Tuning a minibinder against a WYL domain-containing protein

The target is a WYL domain-containing protein from a Verrucomicrobiota bacterium, and the sequence used here may be just one domain of it. The site combines the chain's N-terminal stretch with several strands, a short helix and neighboring loops.

Target sequence: MKPNSPSFTFAPESHKRNVPMDHLRVELSASCFYLFSYHHMDVAKFESGDGKDTITISFLNRRVRISGTDLRDWAMALQTRTIESIKPVPTRYSALGSEGGAVEAIEIEDTSTQG

Starting minibinder, 81 residues long: SFNLGGLSPEQRERYEALLRRIQGLMKFFIQTGEAPEAKEPPTDPDEILRFLANIAERSEDEADRNYLEDLYNDFKEMVSQ

Backbone model:
Amino acid sequence: MKPNSPSFTFAPESHKRNVPMDHLRVELSASCFYLFSYHHMDVAKFESGDGKDTITISFLNRRVRISGTDLRDWAMALQTRTIESIKPVPTRYSALGSEGGAVEAIEIEDTSTQG
Amino acid sequence: SFNLGGLSPEQRERYEALLRRIQGLMKFFIQTGEAPEAKEPPTDPDEILRFLANIAERSEDEADRNYLEDLYNDFKEMVSQ
Repeated sequence: MKPNSPSFTFAPESHKRNVPMDHLRVELSASCFYLFSYHHMDVAKFESGDGKDTITISFLNRRVRISGTDLRDWAMALQTRTIESIKPVPTRYSALGSEGGAVEAIEIEDTSTQG
Repeated sequence: SFNLGGLSPEQRERYEALLRRIQGLMKFFIQTGEAPEAKEPPTDPDEILRFLANIAERSEDEADRNYLEDLYNDFKEMVSQ
């Protein structure tokens, strides 16, 4: 598992690496984030192609779509529930911070049966 | 100032990765003219923190400011240990 990246943070060093987190923080901005319960994670899908990686995570009645570069190892980290937070890198800096997983966009969709 | 005695090999790798990311960013700001008084990125931790704080304060975009503030805080925590 790689060190923290521009977009992904593991649990703090004071916690053991293999202790699962209860919640995943998905930050859309400094003024808006979601706390998703890992217990509500139903399925996570990783897709890679055309120079872009996508992780799609289903949480109860919300779907989180994360797109960027070099995301495979972070998708695998969902298995151990060790990711504390995910946030995008601003467009200006995405080329500068692509090493070790850089998220370019996060979309959160309501998947309730109501359209 | 830098707490070398408290860093494991893994923590040193994290520090070096964070520093490389910050140095690339500072070079970017010098090249775009957003830090016109600087000819090259600073290497002293206190000067790096001041550089990041100054750019963050002048940033009009909230996302840019928050990204820079997060980097500032991460680096400050790392070099204060």

Every structure and binding outcome here is a computed prediction, with no measurement behind it. The starting binder meets the target mainly through helices 1 and 3. Each variant is made from the best design so far, the incumbent, and compared with it. All mutations are in the binder.

Is p.Asp64Glu with p.Tyr67Met better, worse or the same for binding? Both positions lie in helix 3, where Asp64 rests against target Tyr93 and Tyr67 covers target Val89, Pro90 and Tyr93.

Prediction: Far worse. The variant has no reliable bound arrangement. Losing an aromatic ring from a hydrophobic patch is a plausible cause, but this pair cannot separate the two mutations.

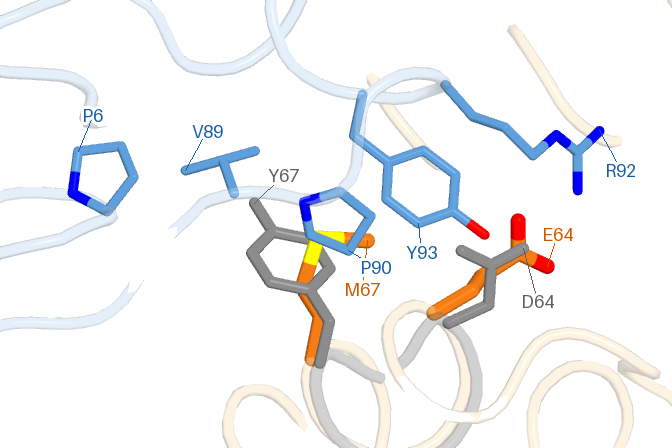
Close-up of p.Asp64Glu and p.Tyr67Met overlaid on the earlier pose, with old side chains gray, new ones orange, and target Pro6, Val89, Pro90, Arg92 and Tyr93 blue. The close-ups each come from a single predicted structure, whose polar contacts are dashed; the discussion ignores those that don't recur across predictions.

Is the effect of p.Glu34Lys with p.Glu62Ile enhancing, neutral or detrimental? The binder's loop residue Glu34 forms a salt bridge with target Arg92, while Glu62 in helix 3 has no lasting contact.

Prediction: Strongly detrimental. No convincing complex emerges. Lysine puts a positive charge where an acid paired with arginine, which may turn attraction into repulsion, though the isoleucine could also contribute.

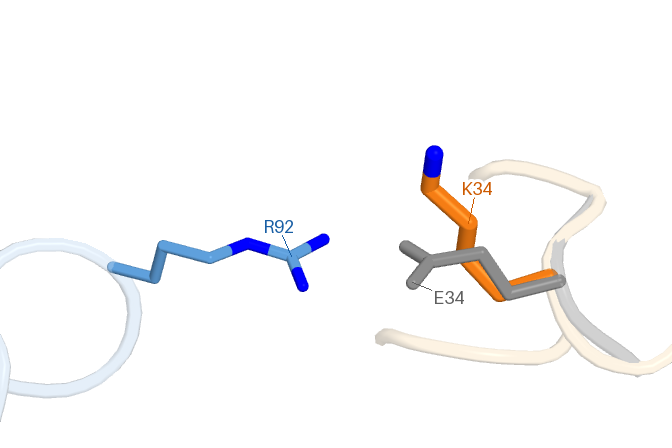
The p.Glu34Lys mutation overlaid on the earlier pose, beside target Arg92.

Do p.Arg20Lys and p.Glu34Lys together reduce affinity? Arg20 in helix 1 makes a salt bridge to target Glu99, as binder Glu34 does to target Arg92.

Prediction: Yes, sharply. The binder cannot be placed with confidence. Position 20 keeps its charge, so suspicion again falls on the charge reversal at 34, although it is not tested alone.

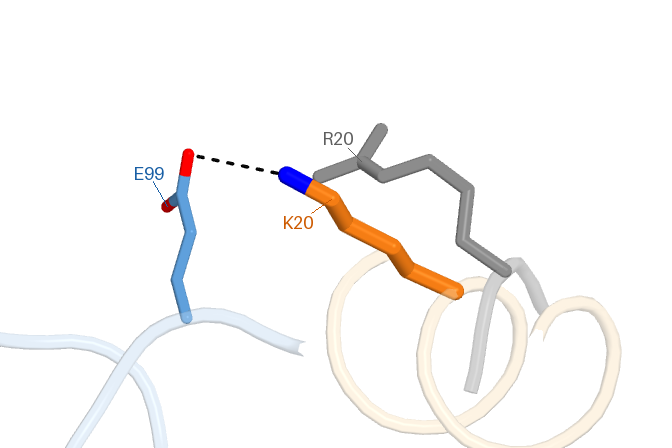
The p.Arg20Lys mutation with target Glu99.

Does a variant with p.Phe2Leu and p.Asp64Leu hold onto the target as well as before? Phe2, in the binder's opening loop, has no regular partner, and Asp64 touches target Tyr93.

Prediction: No, it holds on far less well. Its position on the target is uncertain. Leucine is close to aspartate in size but has no charge or hydrogen-bonding group, suggesting that polarity matters at 64. An effect from position 2 remains possible.

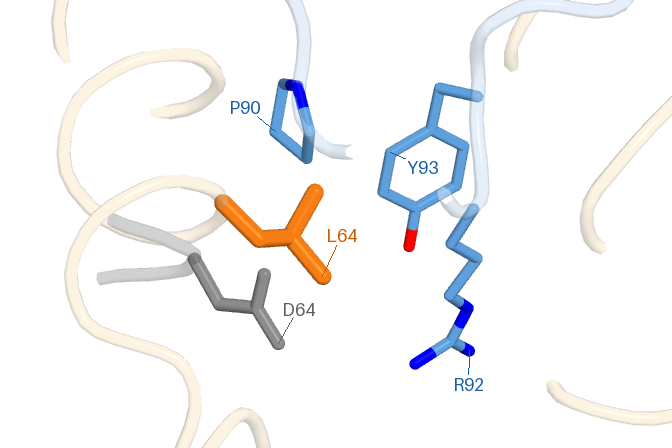
The p.Asp64Leu mutation with target Pro90, Arg92 and Tyr93.

Is p.Phe29Tyr with p.Asp64Leu an upgrade over the incumbent? Phe29 in helix 1 and Asp64 in helix 3 both lean on target Tyr93.

Prediction: No, it is a large downgrade. No dependable binding mode appears. Two neighbors of the same target ring change at once, so the added hydroxyl, the lost carboxylate or both could be responsible.

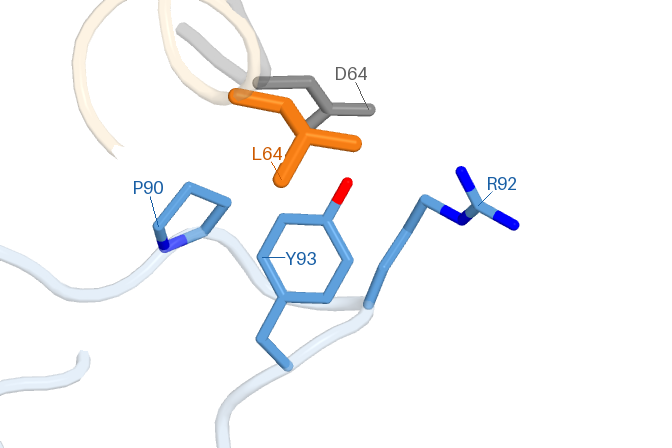
The p.Asp64Leu mutation overlaid on the earlier pose, near target Pro90, Arg92 and Tyr93.

Is p.Arg21Glu with p.Asp64Asn worth making? Arg21 in helix 1 hydrogen bonds to the backbone of target Ser5 and lies against Pro6, while binder Asp64 meets target Tyr93.

Prediction: Probably not, as binding is expected to fall steeply. The complex is poorly defined. Glutamate cannot donate arginine's hydrogen bond, and asparagine keeps aspartate's shape without its charge. Either loss might matter.

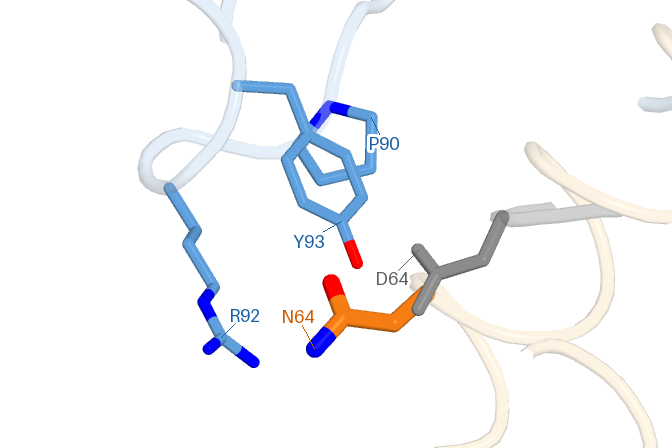
The p.Asp64Asn mutation with target Pro90, Arg92 and Tyr93.

Does p.Tyr67Val alone leave binding better, worse or the same? The original ring spans target Val89, Pro90 and Tyr93.

Prediction: Far worse. This single change leaves the binder without a reliable placement. Valine is hydrophobic but probably too short to cover the patch, and its branched shape is also less suited to a helix.

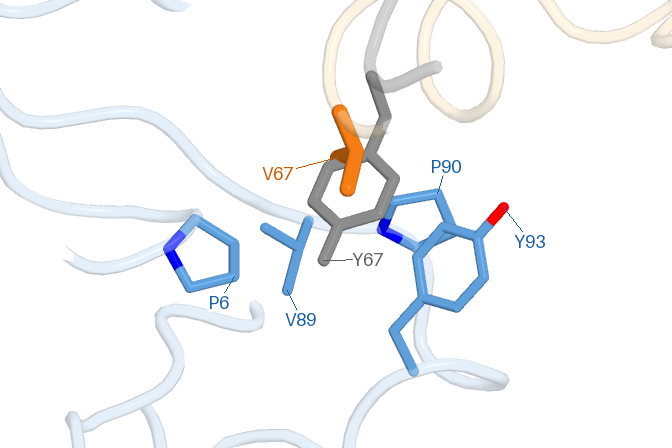
The p.Tyr67Val mutation with target Pro6, Val89, Pro90 and Tyr93.

Would you class p.Phe29Lys with p.Glu34Leu as enhancing, neutral or detrimental? Binder Phe29 touches target Tyr93, and binder Glu34 pairs with target Arg92.

Prediction: Strongly detrimental. No trustworthy docking emerges. The pair removes both an aromatic contact and a salt bridge, and the new lysine may be unwelcome so near the target's arginine.

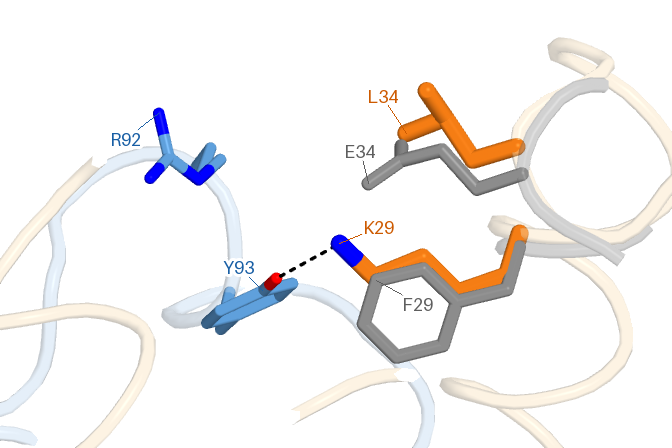
The p.Phe29Lys and p.Glu34Leu mutations with target Arg92 and Tyr93.

Does p.Asp64Trp reduce the binder's affinity? It replaces only the aspartate that sits against target Tyr93.

Prediction: Yes, greatly. The bound arrangement is again uncertain. Tryptophan removes the charge and adds a bulky ring system, so lost polar interactions and crowding are both reasonable explanations.

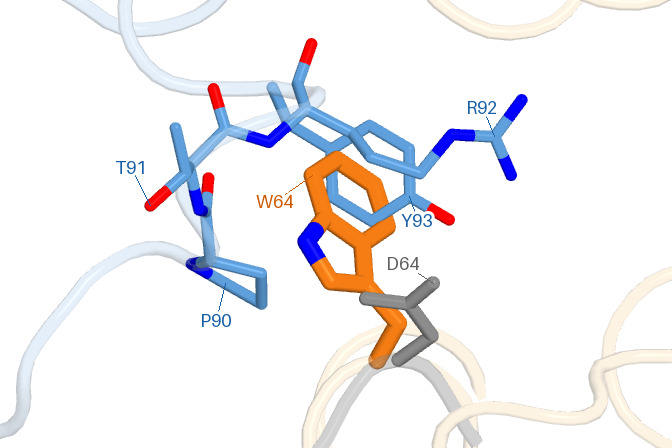
The p.Asp64Trp mutation overlaid on the earlier pose, near target Pro90, Thr91, Arg92 and Tyr93.

With p.Gln11Tyr and p.Glu62Leu, does the binder hold on as well as before? Gln11 in helix 1 only grazes target Glu13, and binder Glu62 has no consistent contact.

Prediction: Yes, about as well. Tyr11 still just brushes target Glu13, and Leu62 reaches target Ala30. A close approach between two acids, binder Asp70 and target Glu27, also disappears. These changes apparently add little, and the incumbent stays.

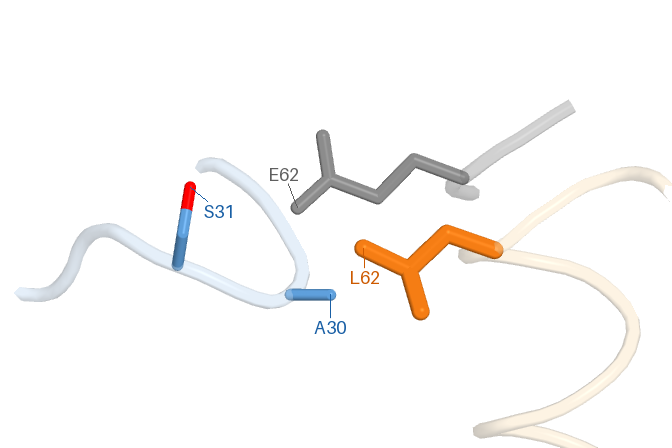
The p.Glu62Leu mutation with target Ala30 and Ser31.

Is p.Arg14Ile with p.Asp70Glu an upgrade? Arg14 in helix 1 lightly touches target Glu13. Asp70 in helix 3 forms a salt bridge with target Lys87 but sits near the similarly charged target Glu27.

Prediction: No, it is a sideways move. Ile14 meets target Pro3, and Glu70 keeps the salt bridge without the close approach to Glu27. Binder Asn66 loses its contact with target Ala30, so gains and losses may cancel. Neither mutation is kept.

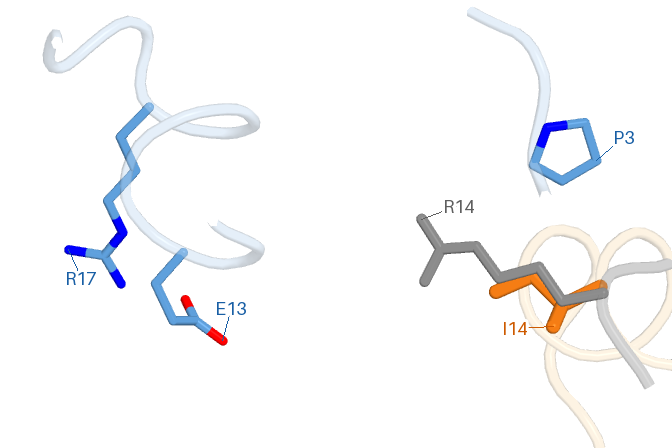
The p.Arg14Ile mutation with target Pro3, Glu13 and Arg17.

Is p.Glu62Asp worth it? It shortens a helix 3 acid that has no stable partner on the target.

Prediction: Not for binding, where little change is expected. Asp62 finds no partner either, consistent with a position at the margin of the interface. The starting design remains the incumbent.

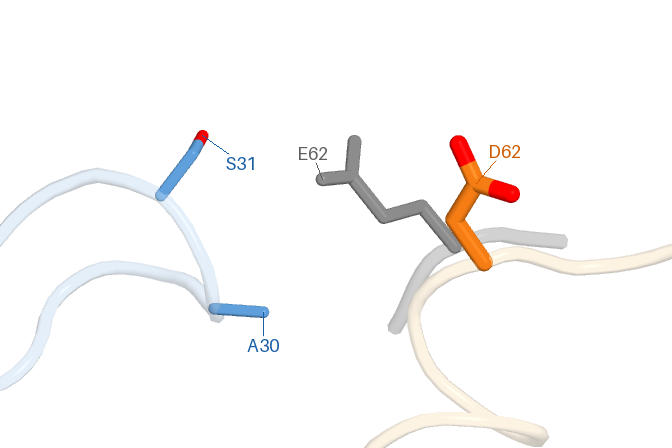
The p.Glu62Asp mutation with target Ala30 and Ser31.

Is p.Asp70Ser better, worse or the same as the incumbent? The aspartate pairs with target Lys87 while lying close to the negative charge of target Glu27.

Prediction: Far better. Ser70 hydrogen bonds to both residues. Elsewhere, binder Arg14 gains a salt bridge to target Glu84, binder Asp64 gains a hydrogen bond to target Tyr93, and binder Asn66 shifts from target Ala30 to Ser29. The bridge from binder Arg20 to target Glu99 is lost.

A small, neutral hydroxyl can both donate and accept hydrogen bonds, which likely suits this acid and base pair. Relief from repulsion seems only part of the explanation, since earlier variants remove that close approach without benefit. This variant becomes the incumbent.

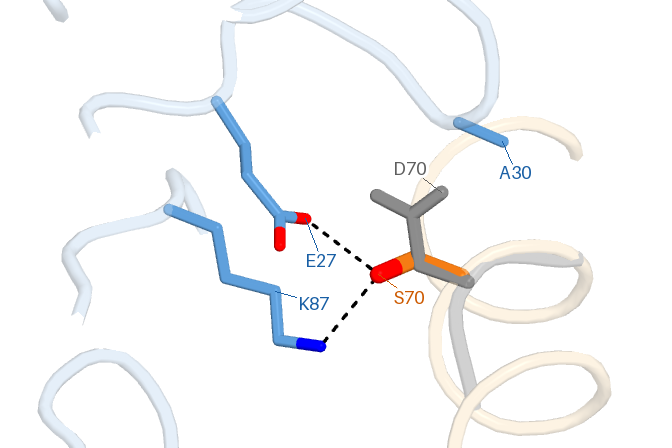
The p.Asp70Ser mutation, with the two binders overlaid, beside target Glu27, Ala30 and Lys87.

Is p.Phe28Met with p.Ser70Gln enhancing, neutral or detrimental? Phe28 in helix 1 lies against target Arg92 and Leu96, and binder Ser70 links target Glu27 and Lys87.

Prediction: Detrimental. Met28 touches target Arg92 and Tyr93 but not Leu96. Gln70 keeps the hydrogen bond to target Glu27 and rests against Ser29, Ala30 and Lys87, no longer bonding to the lysine. Either that missing bond or the missing ring could explain the decline.

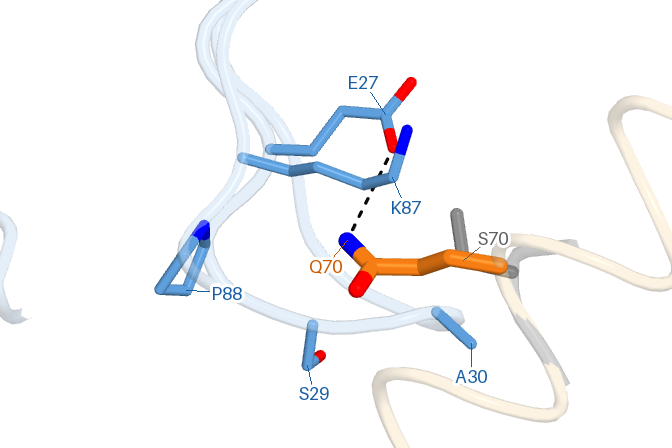
The p.Ser70Gln mutation with target Glu27, Ser29, Ala30, Lys87 and Pro88.

Do p.Glu10Asn and p.Arg21Ser reduce affinity? In the incumbent's helix 1, Glu10 touches target Pro12 and Ser14. Binder Arg21 hydrogen bonds to target Asn4 and the Ser5 backbone, and lies along Pro6.

Prediction: Yes, they reduce it. Asn10 retains only target Pro12, Ser21 has no lasting contact, and binder Tyr67 loses a hydrogen bond to the backbone of target Pro6. Serine is probably too short to secure the target's N-terminal stretch, though both mutations may contribute.

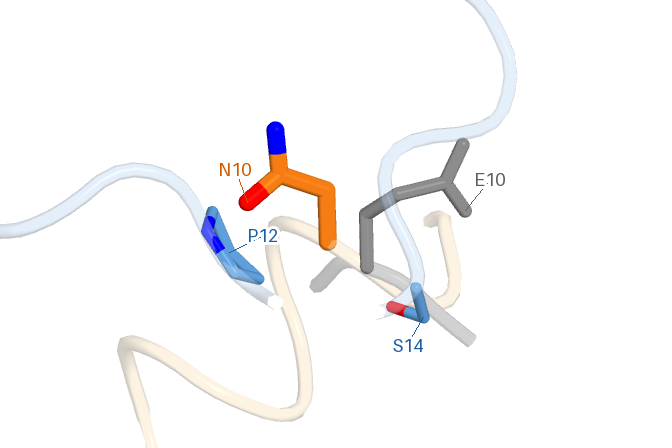
The p.Glu10Asn mutation with target Pro12 and Ser14.

Does the binder hold on as well with p.Glu10Tyr and p.Phe28Ile? Its Glu10 contacts target Pro12 and Ser14, and its Phe28 contacts target Arg92 and Leu96.

Prediction: No, it holds on less well. Tyr10 meets target Pro12 and His15, and binder Glu13 gains contact with target Pro12 plus hydrogen bonds to Ser14 and the target's own Glu13 backbone. However, Ile28 keeps only target Leu96, binder Arg21 leaves target Pro6, and binder Asp64 loses its salt bridge to target Arg92 and hydrogen bond to Tyr93. The losses appear to outweigh the gains.

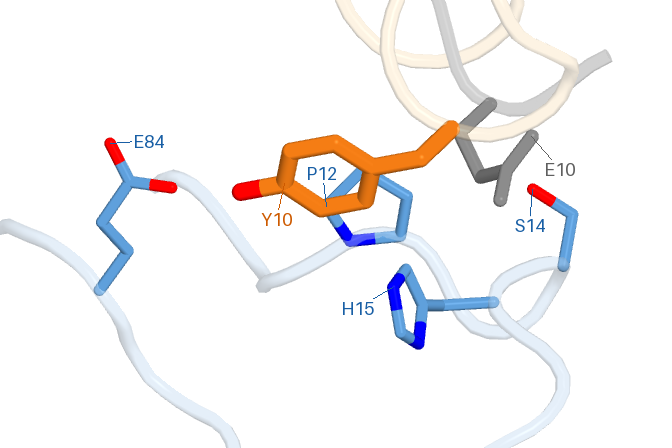
The p.Glu10Tyr mutation with target Pro12, Ser14, His15 and Glu84.

Is p.Glu34Lys with p.Tyr67Arg an upgrade? Binder Glu34 pairs with target Arg92. Binder Tyr67 bonds to the backbone of target Pro6 and covers Lys87, Val89, Pro90 and Tyr93.

Prediction: No, it is a large downgrade. The model offers no convincing complex. Both mutations bring positive charge toward a surface already bearing lysine and arginine, which probably compounds the loss of the ring and the salt bridge.

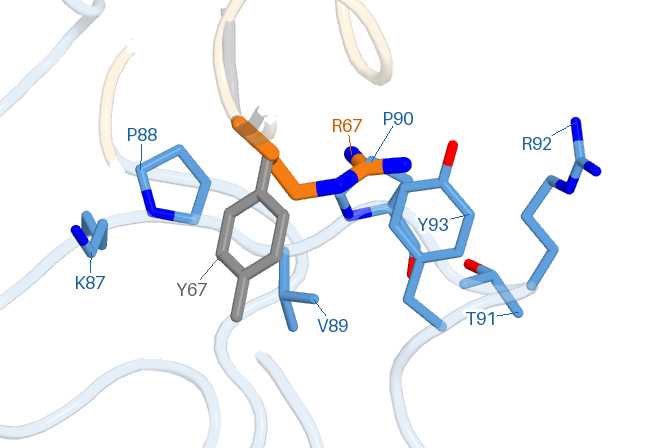
The p.Tyr67Arg mutation overlaid on the earlier pose, beside target Lys87 through Tyr93.

Is p.Phe29Leu with p.Asp64Glu worth making? Both original residues touch target Tyr93, and Asp64 also hydrogen bonds to it and forms a salt bridge with target Arg92.

Prediction: Probably yes, as a gain in binding is expected. Leu29 only skims target Arg92 and Tyr93. Glu64 keeps both polar interactions while lying against target Pro90, Arg92 and Tyr93. Its extra methylene may improve the fit, but neither mutation is tested alone. Both are carried forward. The earlier setback involving p.Asp64Glu may therefore reflect its partner, p.Tyr67Met, or the absence of Ser70.

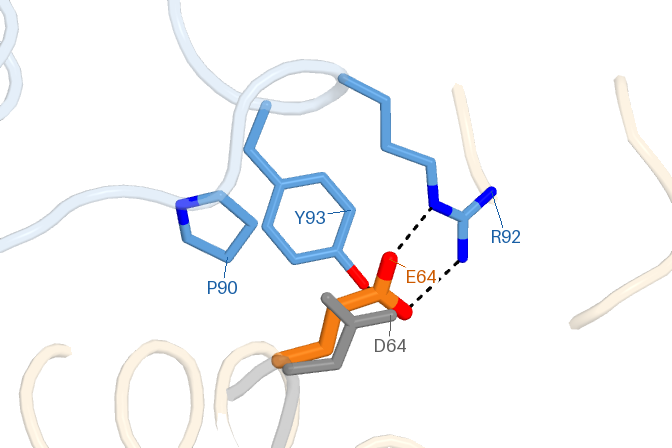
The p.Asp64Glu mutation with target Pro90, Arg92 and Tyr93.

The best design overall carries p.Phe29Leu, p.Asp64Glu and p.Asp70Ser. It is predicted to bind far better than the start, with a confidently modelled interface.

Final sequence: SFNLGGLSPEQRERYEALLRRIQGLMKFLIQTGEAPEAKEPPTDPDEILRFLANIAERSEDEAERNYLESLYNDFKEMVSQ

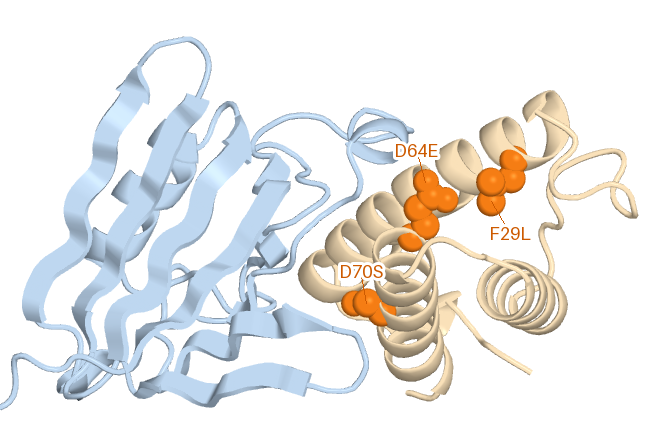
The whole final complex, with the target pale blue, the binder pale orange and the side chains that differ from the start as orange spheres.

The predictions favor a small, neutral hydrogen-bonding side chain at binder position 70, where serine links target Glu27 and Lys87 and gives the only gain traced to a single mutation. They also favor tyrosine at 67, spread over target Val89, Pro90 and Tyr93. Around target Arg92 and Tyr93, the preferred binder has acids at 34 and 64 and phenylalanine at 28, while its Arg21 holds target Asn4 through Pro6. The evidence for positions 21, 28 and 34 comes only from paired mutations. Binder positions 11 and 62 look more tolerant, and 29 need not be aromatic.

The predictions argue against replacing the ring at 67, putting a hydrophobic or bulky residue at 64, or adding positive charge near target Lys87 and Arg92. Extra contacts at the edge of the site are not expected to make up for weakening these central ones.